# Nanobody substitutions against a FeoA-like domain

The target is a ferrous iron transporter FeoA-like domain-containing protein from Alphaproteobacteria.

Target sequence: MNMTTPVSTLREGFKGIVKNIDLEPIMKKRLIELGITPETKLTVVNKQKSGYMIIATENFKLAFDSYIAKHIIVQPIN

Starting nanobody, numbered sequentially along its chain: DVQLVESGGGLVNPGGSLRLSCAASGRTFSRLDMGWFRQAPGKEREFVVAIISNGNTLDAVSLEGRFTISRDNAKNTVYLQINSLRPEDTAVYYCASTSGSSSRLVVLDEDFDYWGQGTLVTVSS

The two are predicted to dock like this:
Amino acid sequence: MNMTTPVSTLREGFKGIVKNIDLEPIMKKRLIELGITPETKLTVVNKQKSGYMIIATENFKLAFDSYIAKHIIVQPIN
Amino acid sequence: DVQLVESGGGLVNPGGSLRLSCAASGRTFSRLDMGWFRQAPGKEREFVVAIISNGNTLDAVSLEGRFTISRDNAKNTVYLQINSLRPEDTAVYYCASTSGSSSRLVVLDEDFDYWGQGTLVTVSS
């Protein structure tokens, strides 16, 4: 059984492996260009009061809103 | 084209406060996302805070509560209020802006295209 969840559900400091990006083609392409693709490891740096999350990958830190965060599907890593 | 000029840096005692200003000139200030970054001697530049054109703010988690960004569109100015200053806050502080507005996604390492010259903050004992 593959346990996956939207990245929005992870707590600060936790990591996940991207499994799917359930977003419109234009936004999905933008994330892929930034290196957020299936099997990418990402870390939740923090969650903002505004609903934005800050995420770190190997190369970048990104901030995105809750809509994007609910549609990036990750497998949590302990 | 956007030009950014920081001011307000200086020498402060630990526990003190300082307000930095960033005057922006050029068109469309109210449509820009604005941010503050800093670079301590011998270290890479790091993100501090940002304010998105829609009014939402982004904060670095390690600086929680001590750094507050605000914006005055009538004066084309952003401010950084720094409270409870510590020696490790010693750095050159840079104001930065994007070239346009984003409401859903900002790449903190890439999307800031315009930068000021920086203003030095030194926290002494």
């Amino acid at each position: 059984m593959n346990m996956t969840t939207p990245v929005s559900t992870l707590r600060e400091g936790f990591k996940g492996i991207v499994k799917n990006i359930d977003l419109e083609p234009i936004m999905k392409k933008r994330l892929i260009e930034l290196g957020i693709t299936p099997e990418t490891k990402l870390t939740v740096v923090n969650k903002q009061k505004s609903g934005y999350m800050i995420i770190a990958t190997e190369n970048f830190k990104l901030a995105f809103d809750s809509y994007i965060a609910k549609h990036i599907i990750v497998q949590p890593i302990n | 084209d956007v030009q950014l000029v920081e001011s307000g840096g200086g020498l402060v005692n630990p526990g003190g406060s300082l307000r930095l200003s960033c005057a922006a000139s050029g068109r469309t200030f109210s449509r820009l996302d604005m941010g503050w970054f800093r670079q301590a001697p011998g270290k890479e530049r790091e993100f501090v805070v940002a304010i998105i054109s829609n009014g939402n703010t982004l904060d670095a988690v390690s600086l929680e509560g001590r750094f507050t960004i605000s914006r005055d569109n009538a004066k084309n100015t952003v401010y950084l209020q720094i409270n409870s200053l510590r020696p490790e806050d010693t750095a050159v502080y840079y104001c930065a802006s994007t070239s346009g507005s984003s409401s859903r996604l900002v790449v903190l390492d890439e999307d800031f295209d315009y930068w000021g010259q920086g203003t030095l903050v030194t926290v002494s004992s």

All structures and outcomes here are computed predictions, not laboratory measurements.

## CDR2 and the target's strands

Does D59M strengthen or weaken the predicted complex? It does neither, so the starting design stays as the reference. Binder D59, in CDR2, hydrogen-bonds through its backbone to target N46 and Q48, and methionine does the same. The interaction probably survives because it does not depend on the side chain.

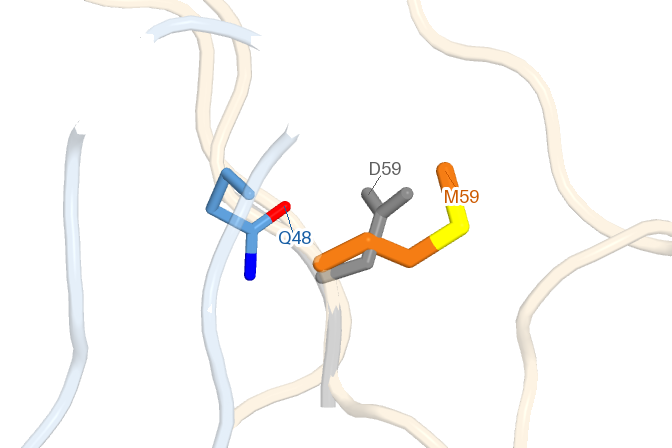
D59M beside target Q48, with the old side chain in gray, the new one in orange and target residues in blue. Each close-up shows one of several predicted models, with close polar atoms joined by dashes; the description keeps to bonds found in a majority of the models.

If the binder carried L58F, would its predicted binding get stronger? No, it would weaken instead. Binder L58 rests against target Q48, Y52 and A63. Phenylalanine keeps these neighbors and also reaches target I54, but an added contact need not mean a better fit. The rigid ring may be too bulky here.

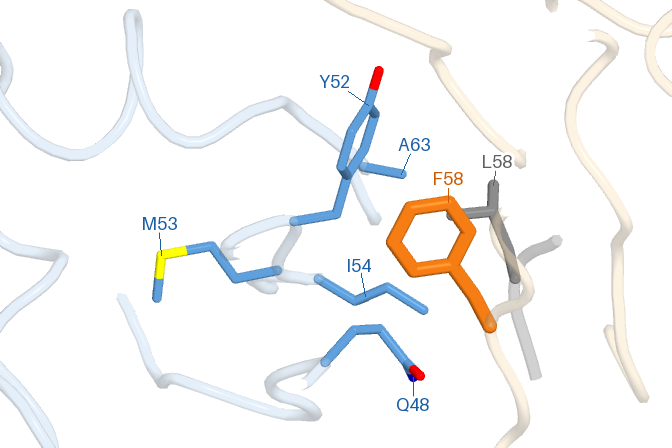
L58F with target Q48, Y52, M53, I54 and A63.

Can I order I52S without worrying about losing binding? No, predicted binding drops sharply. Binder I52 only grazes target Y52, yet with serine the complex cannot be modelled reliably. So faint a contact hardly explains the loss. The hydrophobic side chain may also help hold CDR2 in shape.

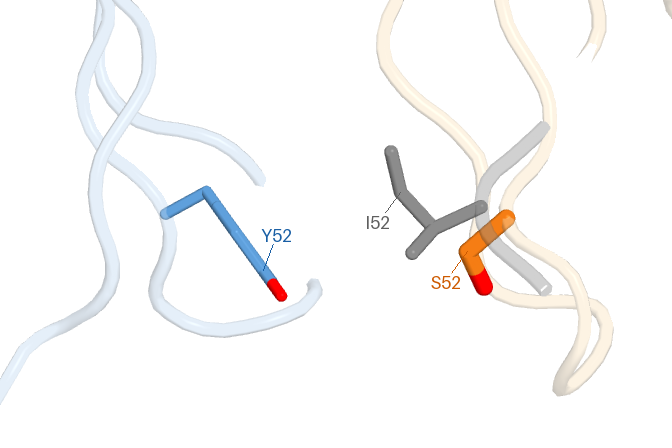
I52S laid onto the reference pose, with target Y52.

## CDR3 and CDR2 across the target's strands, loops and helices

Should D109L be considered a gain-of-binding variant? No, it is predicted to lose a great deal of binding. Binder D109, in CDR3, lies against target F60 and hydrogen-bonds to the backbone of target K61. Leucine might seem a good partner for a phenylalanine, but no dependable pose emerges. The likely cost is that its side chain cannot accept a hydrogen bond.

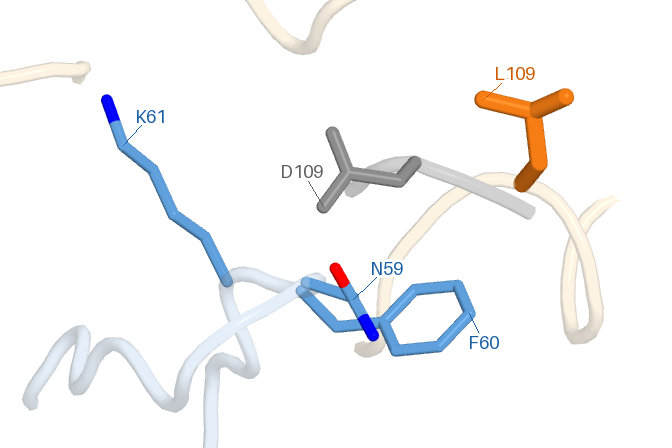
D109L with target N59, F60 and K61.

Which label fits the prediction for V107L: beneficial, detrimental or neutral? Detrimental. Binder V107 touches target L34 and F60, whereas leucine touches F60 and L62. Binder D109 and E110 also lose their contacts with F60. The longer side chain seems to displace the neighboring stretch of CDR3, which suggests that space is limited.

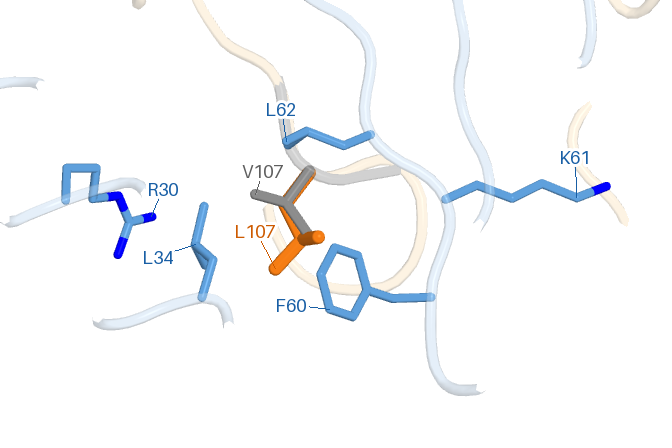
V107L with target R30, L34, F60, K61 and L62.

Is L58W a neutral change as far as predicted binding goes? No, it is strongly detrimental. Leucine fits against target Q48, Y52 and A63, while tryptophan leaves the binder without a credible placement. Phenylalanine hurt and this larger ring hurts more, which points to a size limit.

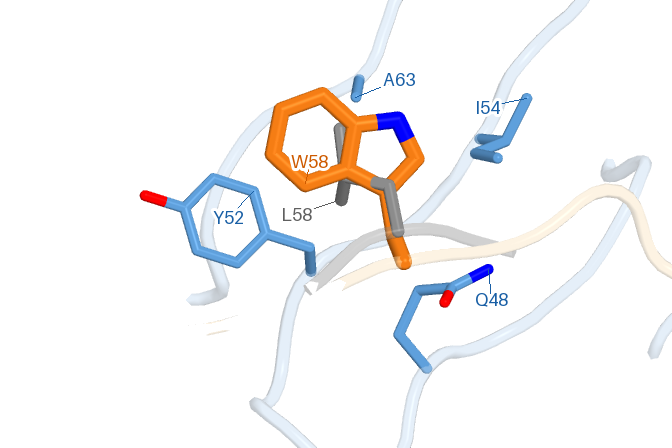
L58W laid onto the reference pose, with target Q48, Y52, I54 and A63.

Does R104I strengthen or weaken the modelled complex? It weakens it greatly. Binder R104 lies along target D65 and Y67, and holds D65 through both a salt bridge and a hydrogen bond between backbones. The isoleucine candidate has no reliable pose. Its short, uncharged side chain cannot make the salt bridge, a plausible cause of the loss.

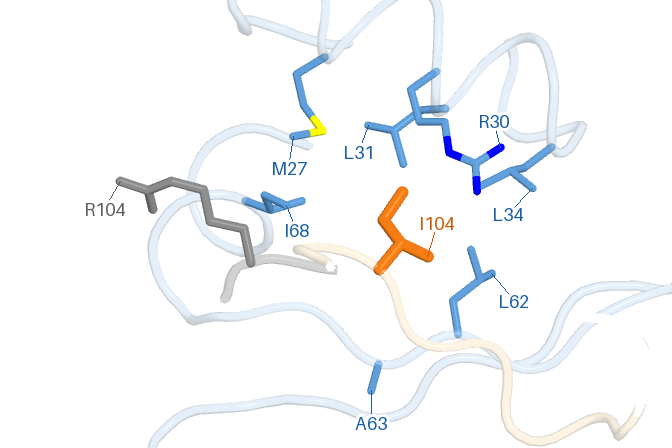
R104I laid onto the reference pose, with target M27, R30, L31, L34, L62, A63 and I68.

If the binder carried D109K, would it be expected to bind more strongly? No, it would bind far more weakly. Aspartate meets target F60 and the K61 backbone, but lysine gives no trustworthy arrangement. As both leucine and lysine fare badly, the site probably favors a short hydrogen-bond acceptor.

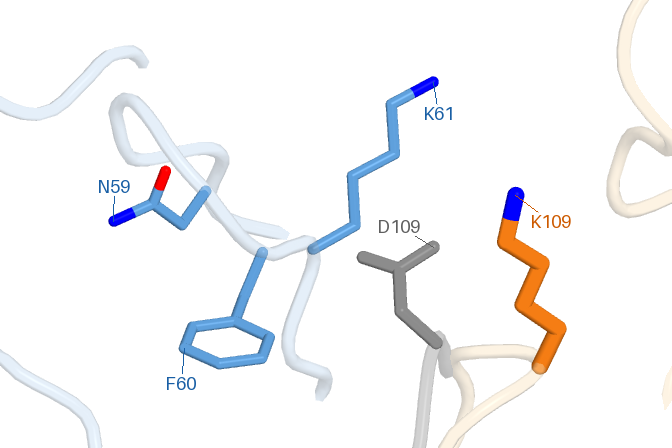
D109K laid onto the reference pose, with target N59, F60 and K61.

Can I order L108N and expect binding to hold? No, a steep fall is predicted. Binder L108 nestles against target I54 and K61, and its backbone pairs with that of K61. With asparagine, the docking becomes uncertain. The two side chains are similar in size, so a polar amide is probably a poor match for isoleucine and the hydrocarbon stem of lysine.

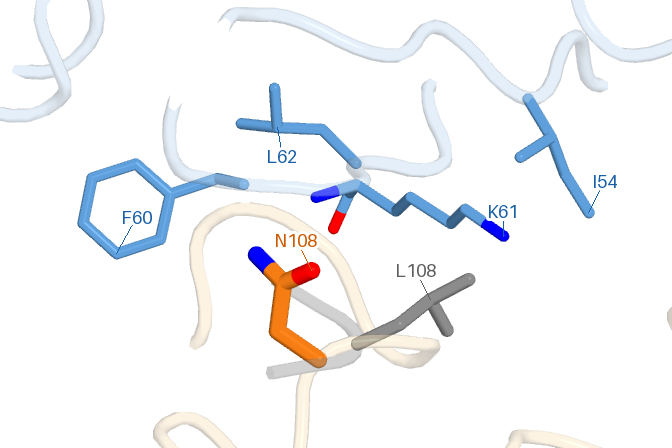
L108N laid onto the reference pose, with target I54, F60, K61 and L62.

Should L105G count as a gain-of-binding variant? No, the predicted loss is large. Binder L105 contacts the hydrophobic target residues F64 and I68, and the glycine candidate finds no convincing pose. Removing the side chain presumably leaves that patch uncovered and makes CDR3 floppier.

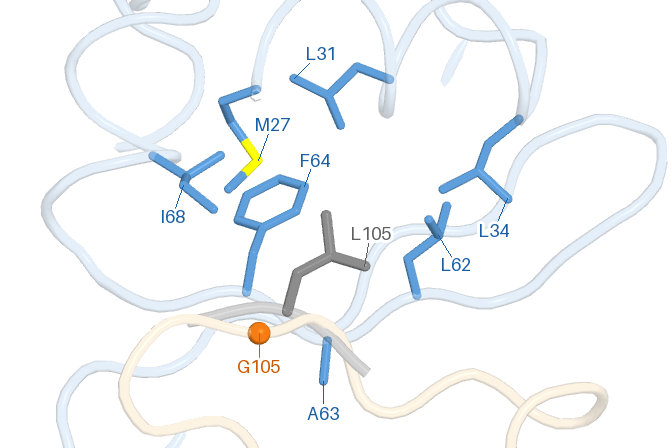
L105G laid onto the reference pose, with target M27, L31, L34, L62, A63, F64 and I68.

Is L108G predicted to be beneficial, detrimental or neutral? Detrimental, by a wide margin. Glycine could in principle keep the backbone bond to target K61, but it has nothing to replace leucine's contacts with I54 and K61. The complex is again poorly defined, suggesting that backbone pairing needs side-chain support here.

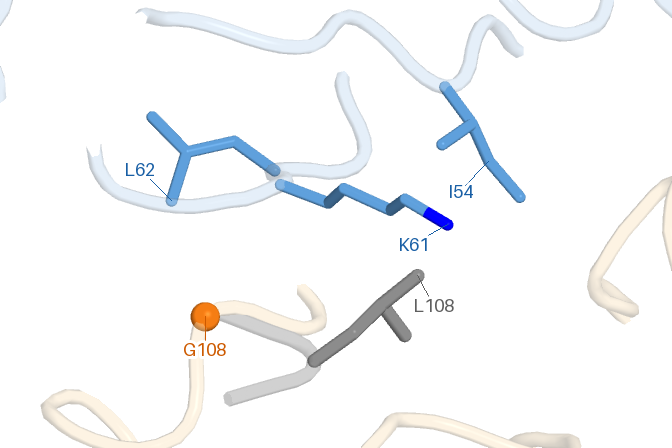
L108G with target I54, K61 and L62.

Is V106I neutral for predicted binding? No, it is beneficial, and this candidate becomes the reference. Valine and isoleucine both pair their backbone with target A63, while binder I52 now makes fuller contact with target Y52. Isoleucine keeps the branched shape that suits an extended strand, and its extra carbon may help the two binder loops settle against the target.

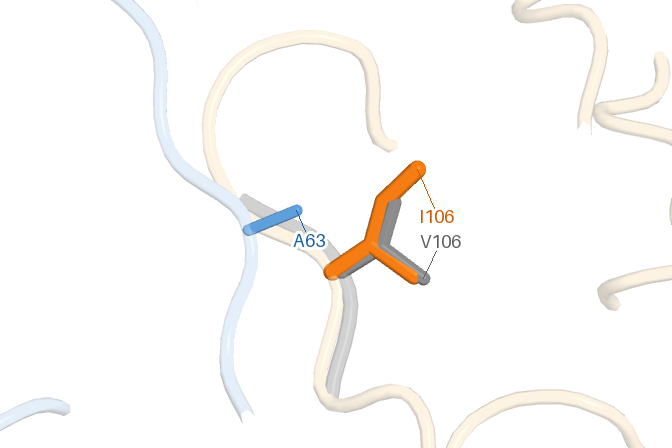
V106I with target A63.

Does L108Y strengthen or weaken the predicted complex, relative to the V106I reference? It weakens it severely. Tyrosine leaves target I54 and K61 to lie against R30 and L34, hydrogen-bonding to E33 and the R30 backbone. Binder I52 and N56 lose target Y52, and binder D59 loses its bond to target N46. The ring apparently cannot fit leucine's place, and the new contacts do not make up for the shifted pose.

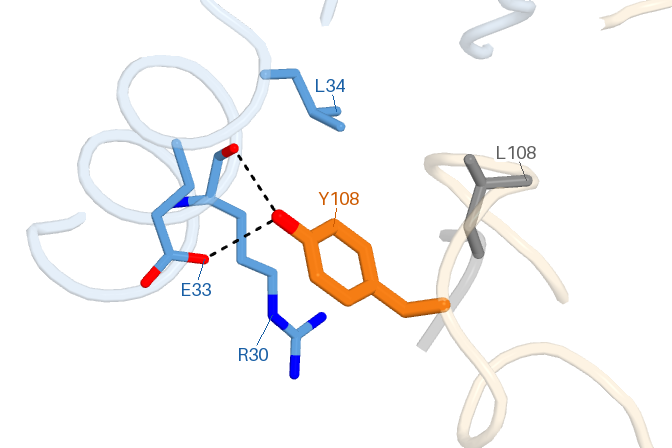
L108Y with target R30, E33 and L34, the old binder laid onto the new pose.

If the binder carried L108I, would its predicted binding get stronger? No, it would stay about the same, so leucine is retained. Isoleucine preserves the contacts with target I54 and K61 and the backbone bond, although binder D109 slips off target F60. Set beside asparagine, glycine and tyrosine, this suggests that the position needs a medium-sized aliphatic side chain.

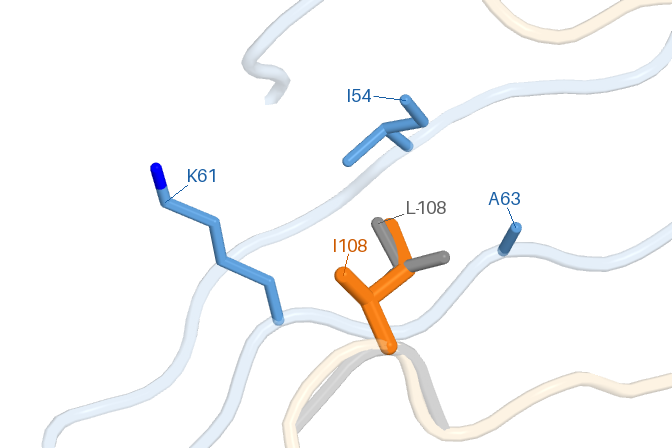
L108I with target I54, K61 and A63.

Can I order I52L without fear of losing binding? Yes, predicted binding improves, and the reference becomes I52L/V106I. Both side chains lie against target Y52, so the contacts alone do not explain the gain. Leucine keeps the hydrophobic bulk that serine lacked, and its different branching may fit the ring better.

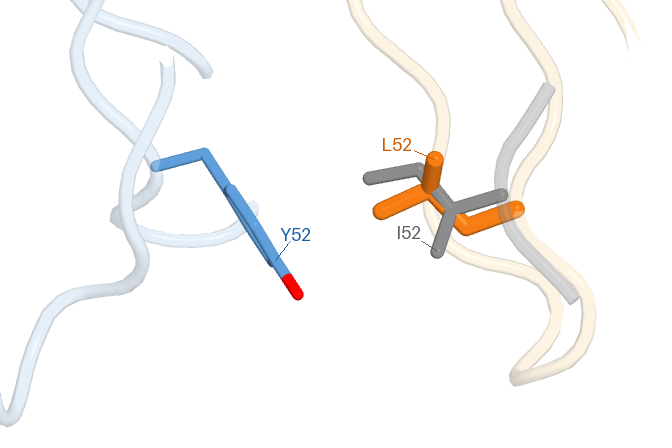
I52L with target Y52.

Should V107S be considered a gain-of-binding variant? Yes, it is predicted to gain binding and is carried forward. Serine keeps valine's contact with target L34 but gives up F60, while binder L105 gains a contact with target R30. Since leucine was detrimental here, a smaller side chain may let CDR3 sit closer to the target's helix.

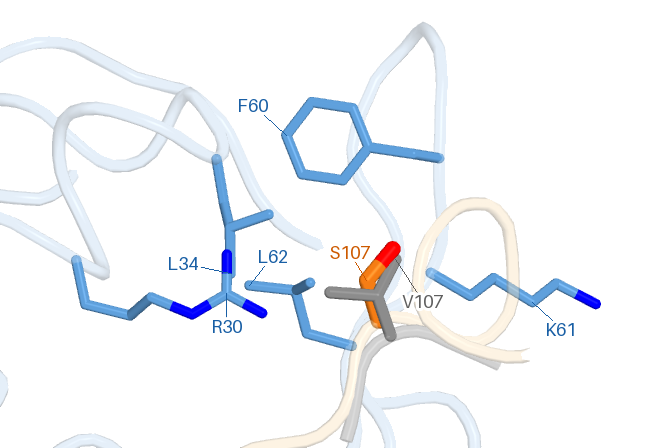
V107S with target R30, L34, F60, K61 and L62.

## The whole interface

The best design is I52L/V106I/V107S. It is predicted to bind far better than the starting nanobody, and its interface is modelled with confidence.

Its sequence is: DVQLVESGGGLVNPGGSLRLSCAASGRTFSRLDMGWFRQAPGKEREFVVAILSNGNTLDAVSLEGRFTISRDNAKNTVYLQINSLRPEDTAVYYCASTSGSSSRLISLDEDFDYWGQGTLVTVSS

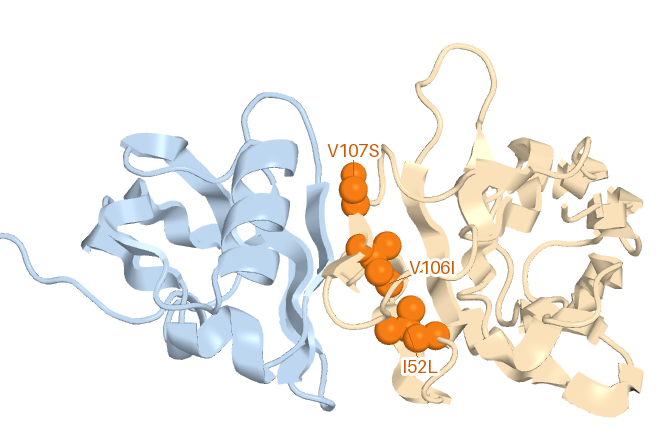
The whole final complex, with the target in pale blue, the binder in pale orange and the side chains that differ from the start as orange spheres.

The predictions favor a CDR3 whose backbone pairs with target D65, A63 and K61 through binder positions 104, 106 and 108. Along that stretch, they favor arginine at 104 for the salt bridge to D65, and leucine at 105, which in the best design covers target M27, R30, L31, L34 and F64. Isoleucine suits 106, a small serine suits 107, and leucine or isoleucine suits 108. Aspartate is preferred at 109, beside target F60 and K61. Binder D111 also forms a salt bridge with target R30, though no candidate tests it.

In CDR2, the predictions favor leucine at binder positions 52 and 58, both against target Y52. Position 59 binds through its backbone and tolerates methionine.

They argue against aromatic rings at binder positions 58 and 108, extra bulk at 107, serine at 52, asparagine at 108, and glycine at 105 or 108. They also disfavor trading R104 for isoleucine, or D109 for leucine or lysine.